# An antibody Fv against a ribonuclease HI family protein

The starting design is an antibody Fv that sits across a loop and the neighbouring helices of a ribonuclease HI family protein from an Anaerolineales bacterium. All structures and binding effects described here are computed, not measured.

Target sequence: MNLLTMRQNNGPAQPLTIYVDGSLRNLSDAGAAAIALAPGGYFLGWLSRKLARMTNNEAEYNAVLLGLDLAQCLGRRTVEIRSDSEVVVRQVMGLSRVNSTRLRPLHRQTCARIAQFEQVRLHHVPREQNMMADALATLAAAGQLVRMP

Starting design: VH: EVQLQESGPSLVKPSQTLSLTCSVTGDSISSADWSWIRKFPGNKLEYMGYISYRGDTDYHPSLKSRISITRDTSKNQYYLQLNSVTTEDTATYYCARGRLDYWGQGTSVTVSS VL: DIVLTQSPATLSVTPGDSVSLSCRASQSVDEDLHWYQQKSHESPRLLIKYTDIRASGIPSRFSGSGSGTDFTLSINSVETEDFGMYFCQQSIDDIATFGGGTKLEIK

A model of the two together, with the target as the first chain:
């Protein structure tokens, strides 16, 4: 039985919280992860993805996109994304300009995806509050497949 | 939510310095980038420059020799100074946040003897 | 320098008409082209970002299209509150530039 399918059928009304992180392997590959948590702190689901070689900020953008994918898989149209990247949070929230030619396509793609939701909020969290997403992103960068317990 | 309000003189004499204040409520000025834009008679918009969340600035090349944008995080305000004004600086001046998603109401400034 | 040229300068229409406003860039701005509305005695309001993404709260009758150097803002079934100025703006450069504007007015 698929845990994600069961939770979608029960469709709780409360906002979904998703922690995201991007991680780099030494000078080679990157990884992204997204973890959905219920208000009580148990897992609702997760996704991870190995990424091609890229910068840290690009990996963090891909992690936000992966978090939005997870929200869609869970059937949620209202979601809170938590990220430890101040750069990405500021840019997506409209607080900072996006001057990087590498980041502008990702920023545009993120804006387009967010427009498909009823509501998306991004919040910056300290790295210490994002360790689970960091661990999954790091494993994804190494090419390791993780099943949630 | 976020609100921006420009304030300053409505009349300035040529050769003087134009000084404007943008007061921000509903958000911390240190959490975003902030811009000044002006609209000339005839509905032409010019982006004048910005101050980043870290305090870095950049300006329109034609203004670089006489413009300054600064901020005071304790007052939650940022400022425009434009030196040596001429009648060609007559415009409505706007402050705006980040990617220009929030604008102030604008303040009309006339440069005239 | 990137120059944005808007046409027509003025567009006179009756409420209910559908219209298109043009913005042409002197060189490619990719999809980094945004649209603003400014009504009389108001500040500019962001309508469309990145060519075709409506800003929050913008009615579906507004849409954008284009790429590179040629961009269009479309208003399907103009309403009385839509009359005013429309500006395009590019963000590919560090210092933004705006088009000269199109005035949408009642016929």
């Amino acid at each position: 039985m698929n845990l994600l399918t069961m939770r979608q059928n029960n469709g709780p009304a409360q906002p979904l919280t998703i922690y995201v992180d991007g991680s780099l392997r030494n000078l080679s590959d990157a990884g992204a992860a997204a973890i959905a948590l219920a208000p009580g702190g148990y897992f609702l689901g997760w996704l991870s993805r190995k990424l091609a070689r890229m910068t840290n900020n690009e990996a963090e953008y891909n992690a936000v996109l992966l978090g939005l994918d997870l929200a869609q898989c869970l059937g949620r149209r209202t979601v809170e994304i938590r990220s430890d990247s101040e750069v990405v949070v500021r840019q997506v929230m409209g607080l900072s300009r996006v001057n990087s030619t590498r980041l502008r396509p990702l920023h545009r793609q993120t804006c387009a995806r967010i427009a498909q939701f009823e509501q998306v909020r991004l919040h910056h969290v300290p790295r210490e509050q994002n360790m689970m997403a960091d661990a999954l992103a790091t494993l994804a960068a190494a090419g390791q497949l993780v099943r949630m317990p | 939510e976020v609100q921006l309000q420009e304030s300053g003189p409505s009349l300035v004499k040529p050769s003087q310095t134009l000084s404007l204040t943008c007061s921000v409520t509903g958000d911390s000025i240190s959490s975003a980038d902030w811009s000044w834009i002006r609209k000339f008679p005839g509905n032409k918009l010019e982006y004048m420059g910005y101050i980043s969340y870290r305090g870095d600035t950049d300006y329109h090349p034609s203004l670089k020799s006489r413009i300054s944008i600064t901020r005071d995080t304790s007052k939650n305000q940022y400022y425009l100074q434009l030196n040596s004004v001429t009648t060609e600086d007559t415009a409505t001046y706007y402050c705006a946040r980040g990617r220009l998603d929030y604008w102030g109401q604008g303040t009309s400034v006339t440069v005239s003897s | 320098d990137i120059v944005l040229t808007q046409s027509p300068a003025t567009l006179s229409v009756t409420p209910g008409d559908s219209v298109s406003l043009s913005c042409r860039a002197s060189q490619s701005v990719d999809e980094d082209l945004h649209w603003y509305q400014q009504k009389s005695h108001e500040s500019p309001r962001l309508l469309i970002k990145y060519t075709d993404i409506r800003a929050s709260g913008i009615p579906s009758r507004f849409s954008g299209s284009g790429s590179g150097t040629d961009f269009t803002l479309s208003i399907n079934s103009v309403e009385t509150e839509d009359f005013g100025m429309y500006f395009c703006q590019q963000s590919i450069d560090d210092i933004a530039t705006f088009g000269g504007g199109t005035k949408l007015e009642i016929k």

Numbering is sequential along each chain, and binder residues are always marked heavy or light. The heavy chain lies mainly against target R90 and the loop from G94 to R97, where heavy D33 makes a backbone-to-backbone hydrogen bond with target L95. The light chain covers the target helix bearing R104, R108 and C111, and also reaches target R97.

## The target's arginines and their neighbours

Light D32 forms a salt bridge with target R104, light I92 packs and hydrogen-bonds there, and light D94 pairs with target R97. Would light D32E, I92L and D94R disrupt binding?

Prediction: Yes, binding is severely disrupted. The variant has no reliable pose, so contacts cannot show which change is responsible.

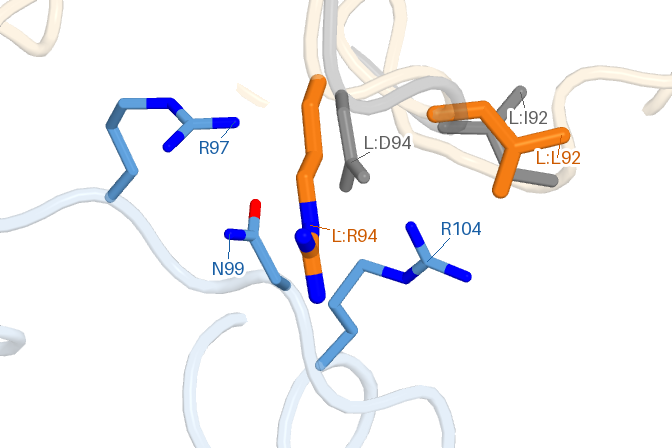
Light D94R and I92L laid onto the earlier pose near target R97, N99 and R104, with old side chains gray, new ones orange and target residues blue. Here and below, any dashes link polar atoms that lie close in one sampled model; the discussion ignores those that don't recur across predictions.

Heavy Y50 hydrogen-bonds to target R97, light D32 pairs with target R104, and light I53 rests on target C111 and A112. Is the Fv a worse binder after heavy Y50W with light D32S and I53L?

Prediction: Yes, it binds far worse and cannot be placed with confidence. Removing the charge opposite target R104 may contribute.

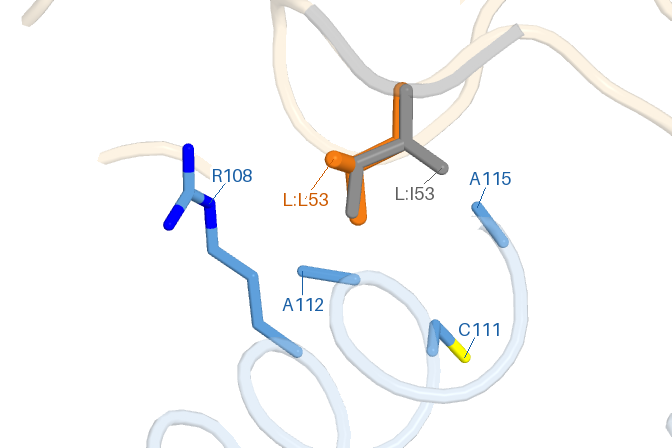
Light I53L beside target R108, C111, A112 and A115.

Heavy S31 offers only a backbone hydrogen bond to target R90, while light Y50 packs and hydrogen-bonds with target H107 and R108. Do heavy S31W and light Y50I leave affinity intact?

Prediction: No, affinity actually rises greatly, and both changes are carried forward. Heavy W31 keeps the backbone bond and spreads over target E86, R90, L95 and H124. Light I50 leaves target H107 and lies against R108 and C111. The broad indole ring probably buries surface that serine cannot reach, though either change could supply the gain.

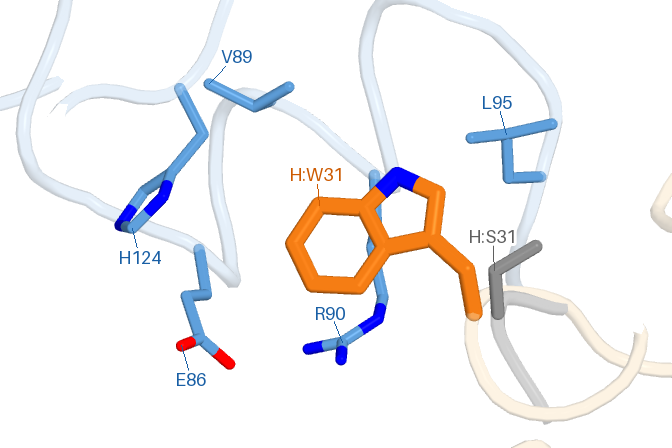
Heavy S31W among target E86, V89, R90, L95 and H124.

Light D94 holds target R97 through a salt bridge and a backbone hydrogen bond, and light I95 grazes the same arginine. Would light D94R and I95K disrupt binding?

Prediction: Yes, severely, and no dependable pose emerges. Two adjacent new positive charges may be too much beside an arginine.

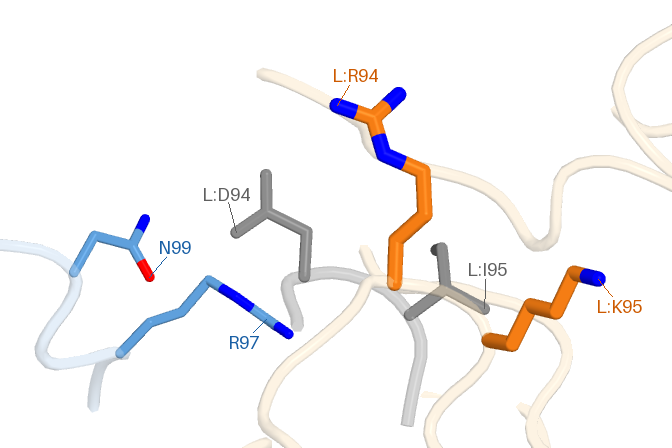
Light D94R and I95K laid onto the earlier pose near target R97 and N99.

## The surface around target R90 and L95

Heavy W31 covers the patch around target R90, heavy R97 rests on target L95, and light D93 brushes target R97. After heavy W31M and R97L with light D93T, is this a worse binder than the best design so far?

Prediction: Yes, it binds far worse. Heavy M31 keeps only the backbone bond, heavy L97 still meets target L95, and light T93 makes no lasting contact. Light D94 also loses its backbone bond. The missing ring packing is a plausible cause.

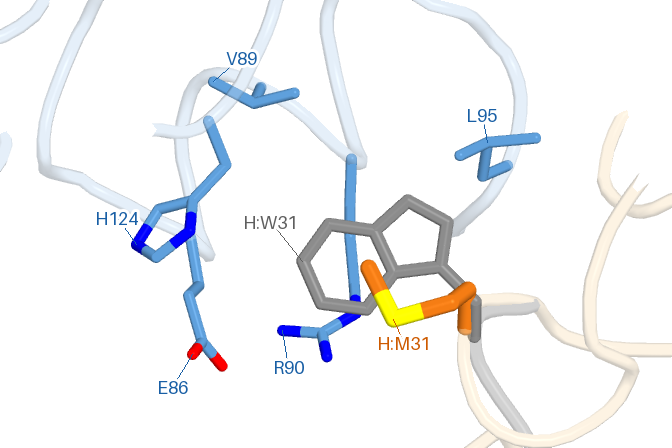
Heavy W31M facing target E86, R90, L95 and H124.

Heavy W31 lies on that same patch, light E31 leans on target R108, and light I92 has a backbone hydrogen bond to target R104. Do heavy W31S with light E31I and I92F leave affinity intact?

Prediction: No, affinity drops sharply and the pose becomes uncertain. Serine presumably gives up the tryptophan's packing, but the light changes may also cost something.

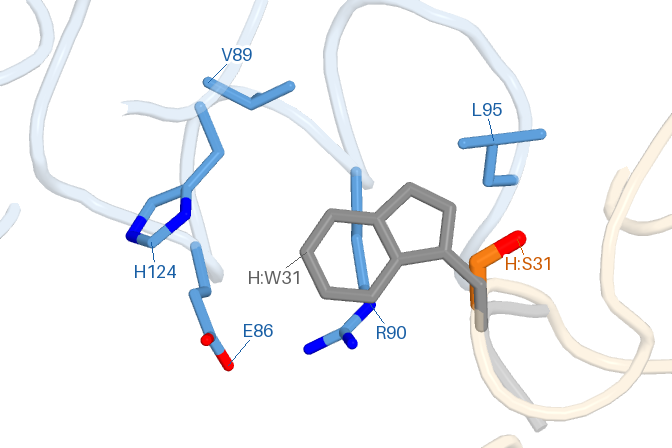
Heavy W31S near target E86, R90, L95 and H124.

## The target loop and its flanks

Heavy Y50 lies against target R97, heavy R99 contacts target G94 and S96, and light A96 has no steady partner. Would heavy Y50E and R99T with light A96L disrupt binding?

Prediction: No, they enhance binding, and this becomes the best design so far. Heavy E50 forms a salt bridge with target R97, while heavy T99 and light L96 pack against that arginine. Heavy T99 and heavy R97 hydrogen-bond to the target backbone, although light D94 loses its salt bridge. A snugger, less positive setting likely suits target R97.

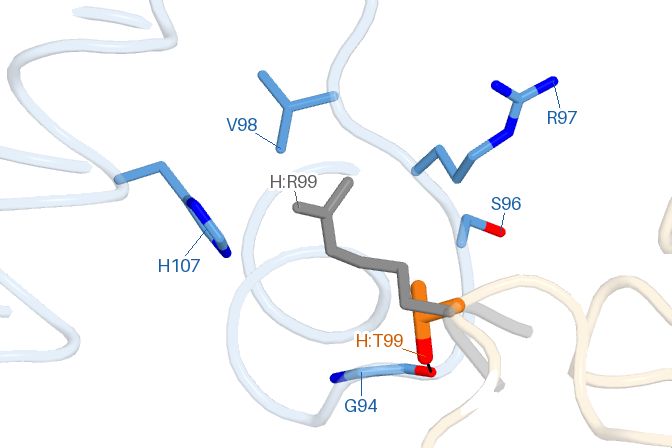
Heavy R99T beside target G94, S96, R97 and H107.

Heavy D33 hydrogen-bonds to target L95 and S96, heavy D101 skims target M93 and G94, and light K49 touches target C111. Is the Fv a worse binder after heavy D33Y and D101W with light K49Y?

Prediction: Yes, it binds far worse. Heavy W101 packs against target M93 and G94, and light Y49 still meets target C111. However, heavy Y33 lacks the hydrogen bond to target S96, and heavy R97 loses its bonds to the target backbone. Added bulk seems a poor trade for these polar contacts.

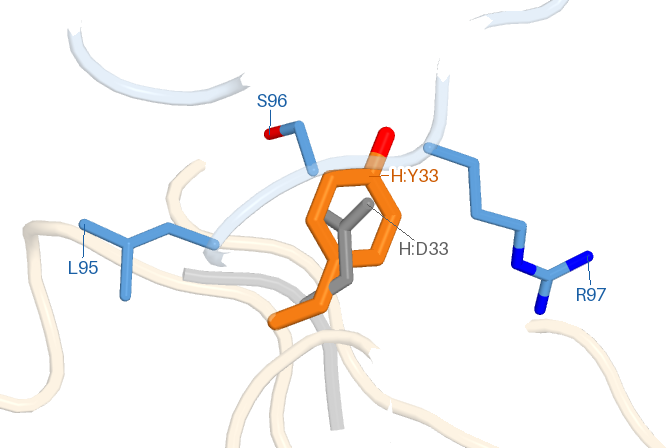
Heavy D33Y against target L95, S96 and R97.

Heavy D33 grips the target loop, light I50 sits on target R108 and C111, and light D94 has a backbone bond to target R97. Do heavy D33H with light I50L and D94W leave affinity intact?

Prediction: No, affinity falls steeply. All the new residues keep their predecessors' contacts, while heavy R97 loses its bond to target G94. The contacts do not explain so large a fall.

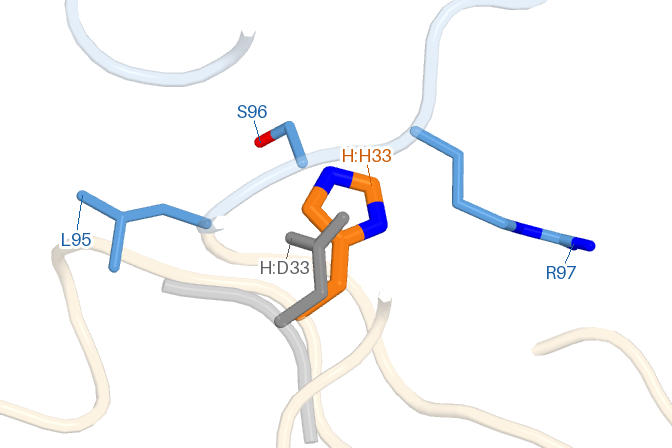
Heavy D33H against target L95, S96 and R97.

Heavy E50 pairs with target R97, heavy Y53 rests on target R90, and heavy R97 bonds to the backbone of target M93 and G94. Would heavy E50T, Y53R and R97H disrupt binding?

Prediction: Yes, severely, leaving no trustworthy pose. Removing an acid while adding an arginine may suit this arginine-rich surface poorly.

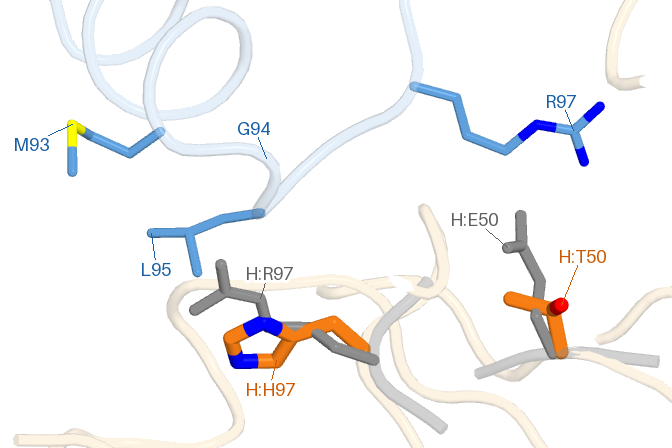
Heavy R97H and E50T with target M93, G94, L95 and R97.

Heavy W31 covers the patch around target R90, light E31 touches target R108, and light D32 pairs with target R104. Is the Fv a worse binder after heavy W31R with light E31D and D32E?

Prediction: Yes, it binds far worse. Light D31 gains a salt bridge to target R108 and light E32 keeps the one to target R104, but heavy R31 retains only its backbone bond. Extra charge pairing apparently cannot replace the ring's packing.

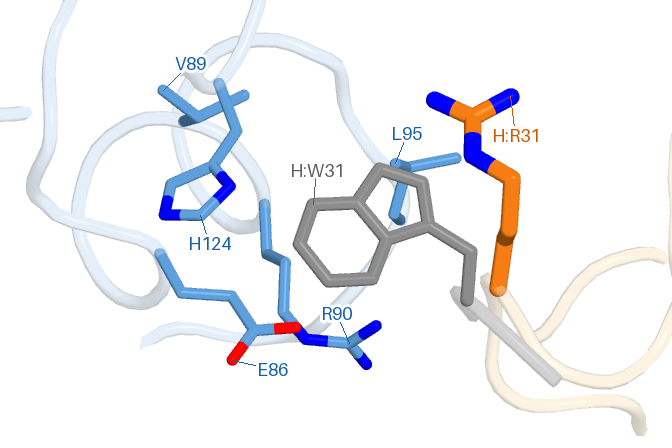
Heavy W31R facing target E86, R90, L95 and H124.

Heavy D33 and heavy R97 hydrogen-bond along target M93 to S96, and light E31 lies on target R108. Do heavy D33W and R97D with light E31D leave affinity intact?

Prediction: No, affinity drops greatly, and the Fv cannot be placed reliably. Tryptophan may crowd the loop, and aspartate cannot donate hydrogen bonds as arginine does.

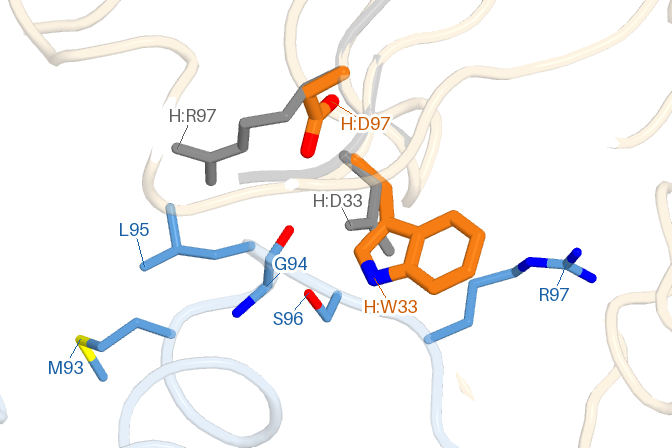
Heavy D33W and R97D laid onto the earlier pose along target M93 to R97.

Heavy Y53 meets target R90, heavy R97 contacts target M93, G94 and L95, and light L96 presses on target R97. Would heavy Y53F and R97H with light L96V disrupt binding?

Prediction: Yes, binding is greatly weakened. Heavy F53 preserves its contact, but heavy H97 keeps only the packing on target L95, and light V96 scarcely reaches target R97. The shorter side chains probably loosen the hold on the loop.

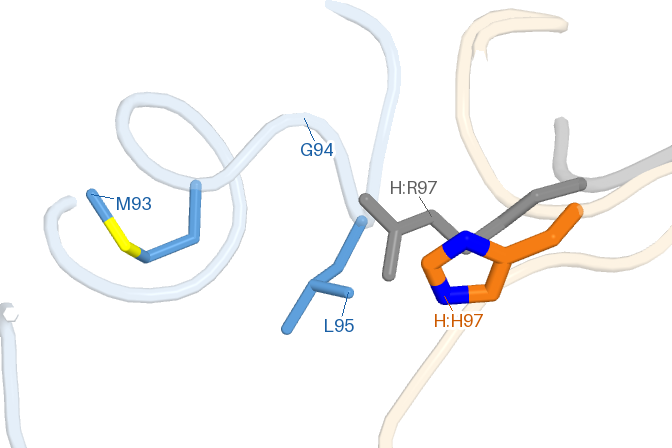
Heavy R97H beside target M93, G94 and L95.

Heavy A32 touches target L95, heavy G98 grazes target R97, and light D52 forms a salt bridge with target R108. Is the Fv a worse binder after heavy A32P and G98T with light D52E?

Prediction: Yes, it binds worse. Each position keeps its partner and new salt bridges appear elsewhere, but hydrogen bonds to target S96 and G94 are lost. Adding proline and removing glycine may restrict the heavy loops unfavorably.

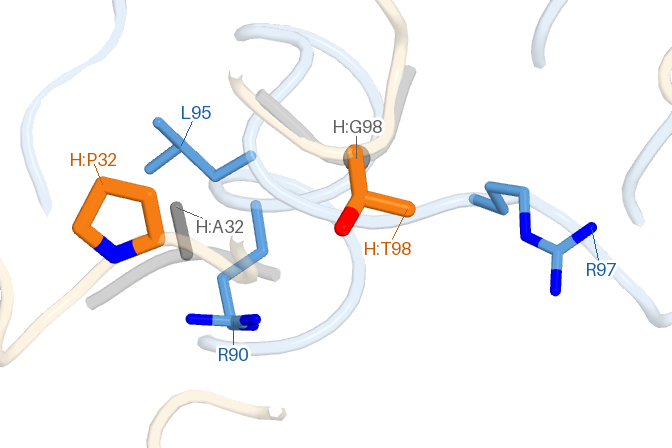
Heavy A32P and G98T near target R90, L95 and R97.

## The helix at target R108 and the rim around target R97

Heavy E50 pairs with target R97, light E31 touches target R108, and light I50 covers target R108 and C111. Do heavy E50Y with light E31I and I50Y leave affinity intact?

Prediction: No, affinity drops. Heavy Y50 hydrogen-bonds to target N99, light Y50 does so to target H107, and light I31 still meets target R108. The salt bridges from heavy position 50 and light D52 disappear, which may outweigh the new bonds.

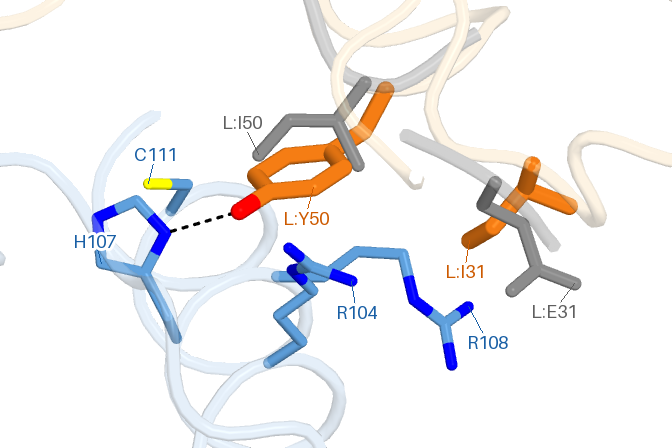
Light I50Y and E31I along target R104, H107, R108 and C111.

Heavy D101 only skims target M93 and G94, light E31 leans on target R108, and light D94 has a backbone bond to target R97. Would heavy D101G with light E31L and D94R disrupt binding?

Prediction: No, they enhance binding, and all are carried forward. Heavy G101 makes no steady contact, light L31 lies on target R108, and light R94 keeps the backbone bond. New backbone bonds join heavy T99 to target G94 and light S91 to target R97, while heavy E50 loses its salt bridge and heavy R97 its hydrogen bonds. This mixed exchange does not clearly explain the gain. Light D94R also appears in two much weaker variants, so the accompanying residues seem to matter.

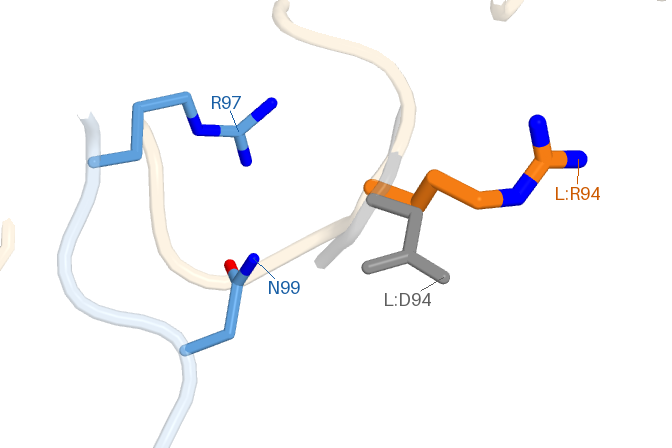
Light D94R beside target R97 and N99.

Heavy Y53 rests on target R90, light I53 on target C111 and A112, and light L96 on target R97. After heavy Y53L with light I53L and L96M, is this a worse binder than the best design so far?

Prediction: Yes, it binds worse. The new residues keep the same partners, but heavy D33 loses its hydrogen bond to target S96 and light K49 leaves target C111. Altered side-chain shapes may shift the fit.

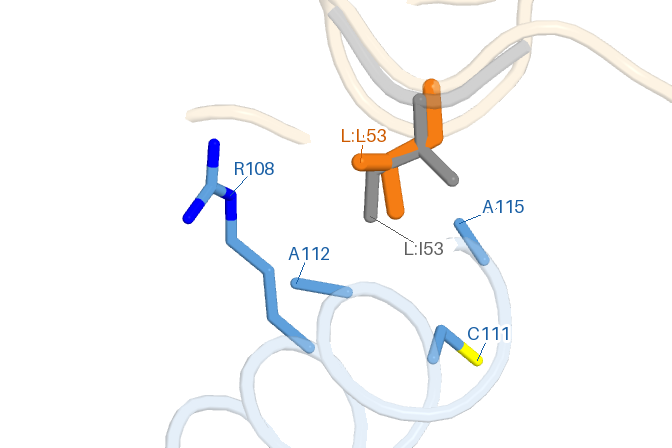
Light I53L facing target R108, C111, A112 and A115.

## The whole interface

The best design overall combines heavy S31W, Y50E, R99T and D101G with light E31L, Y50I, D94R and A96L. It is predicted to bind far better than the start, with a confidently modelled interface.

Final design: VH: EVQLQESGPSLVKPSQTLSLTCSVTGDSISWADWSWIRKFPGNKLEYMGEISYRGDTDYHPSLKSRISITRDTSKNQYYLQLNSVTTEDTATYYCARGTLGYWGQGTSVTVSS VL: DIVLTQSPATLSVTPGDSVSLSCRASQSVDLDLHWYQQKSHESPRLLIKITDIRASGIPSRFSGSGSGTDFTLSINSVETEDFGMYFCQQSIDRILTFGGGTKLEIK

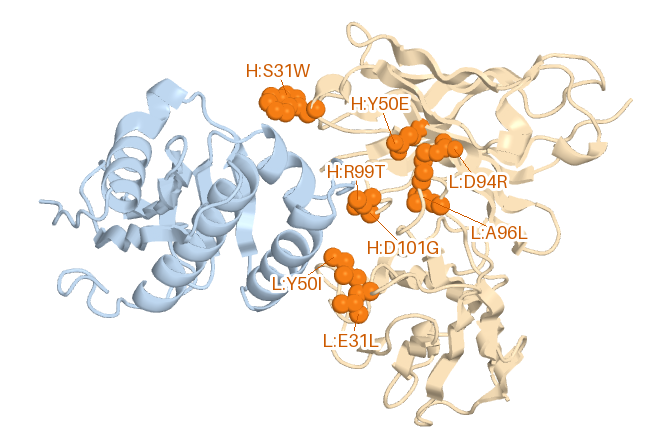
The final complex, with the target pale blue, the binder pale orange and side chains that differ from the start as orange spheres.

Every variant combines changes, so preferences at single positions are inferences. The predictions favor a broad aromatic ring at heavy 31, covering target E86, R90 and H124, with heavy Y53 alongside. Along the target loop they favor compact residues, heavy A32, D33 and T99, with the latter two supplying hydrogen bonds. They also favor heavy R97 against target L95 and a leucine at light 96 against target R97. Light 94 keeps its backbone bond with quite different side chains.

On the target helix, the favored arrangement is aliphatic packing from light L31, I50 and I53, with the acids light D32 and D52 pairing with target R104 and R108.

The predictions argue against replacing heavy W31, D33 or R97, since every variant that does so fares far worse. They also discourage stiffening the heavy loops, putting positive charges at both light 94 and 95, and adding salt bridges at the expense of ring packing or the fit along the target loop.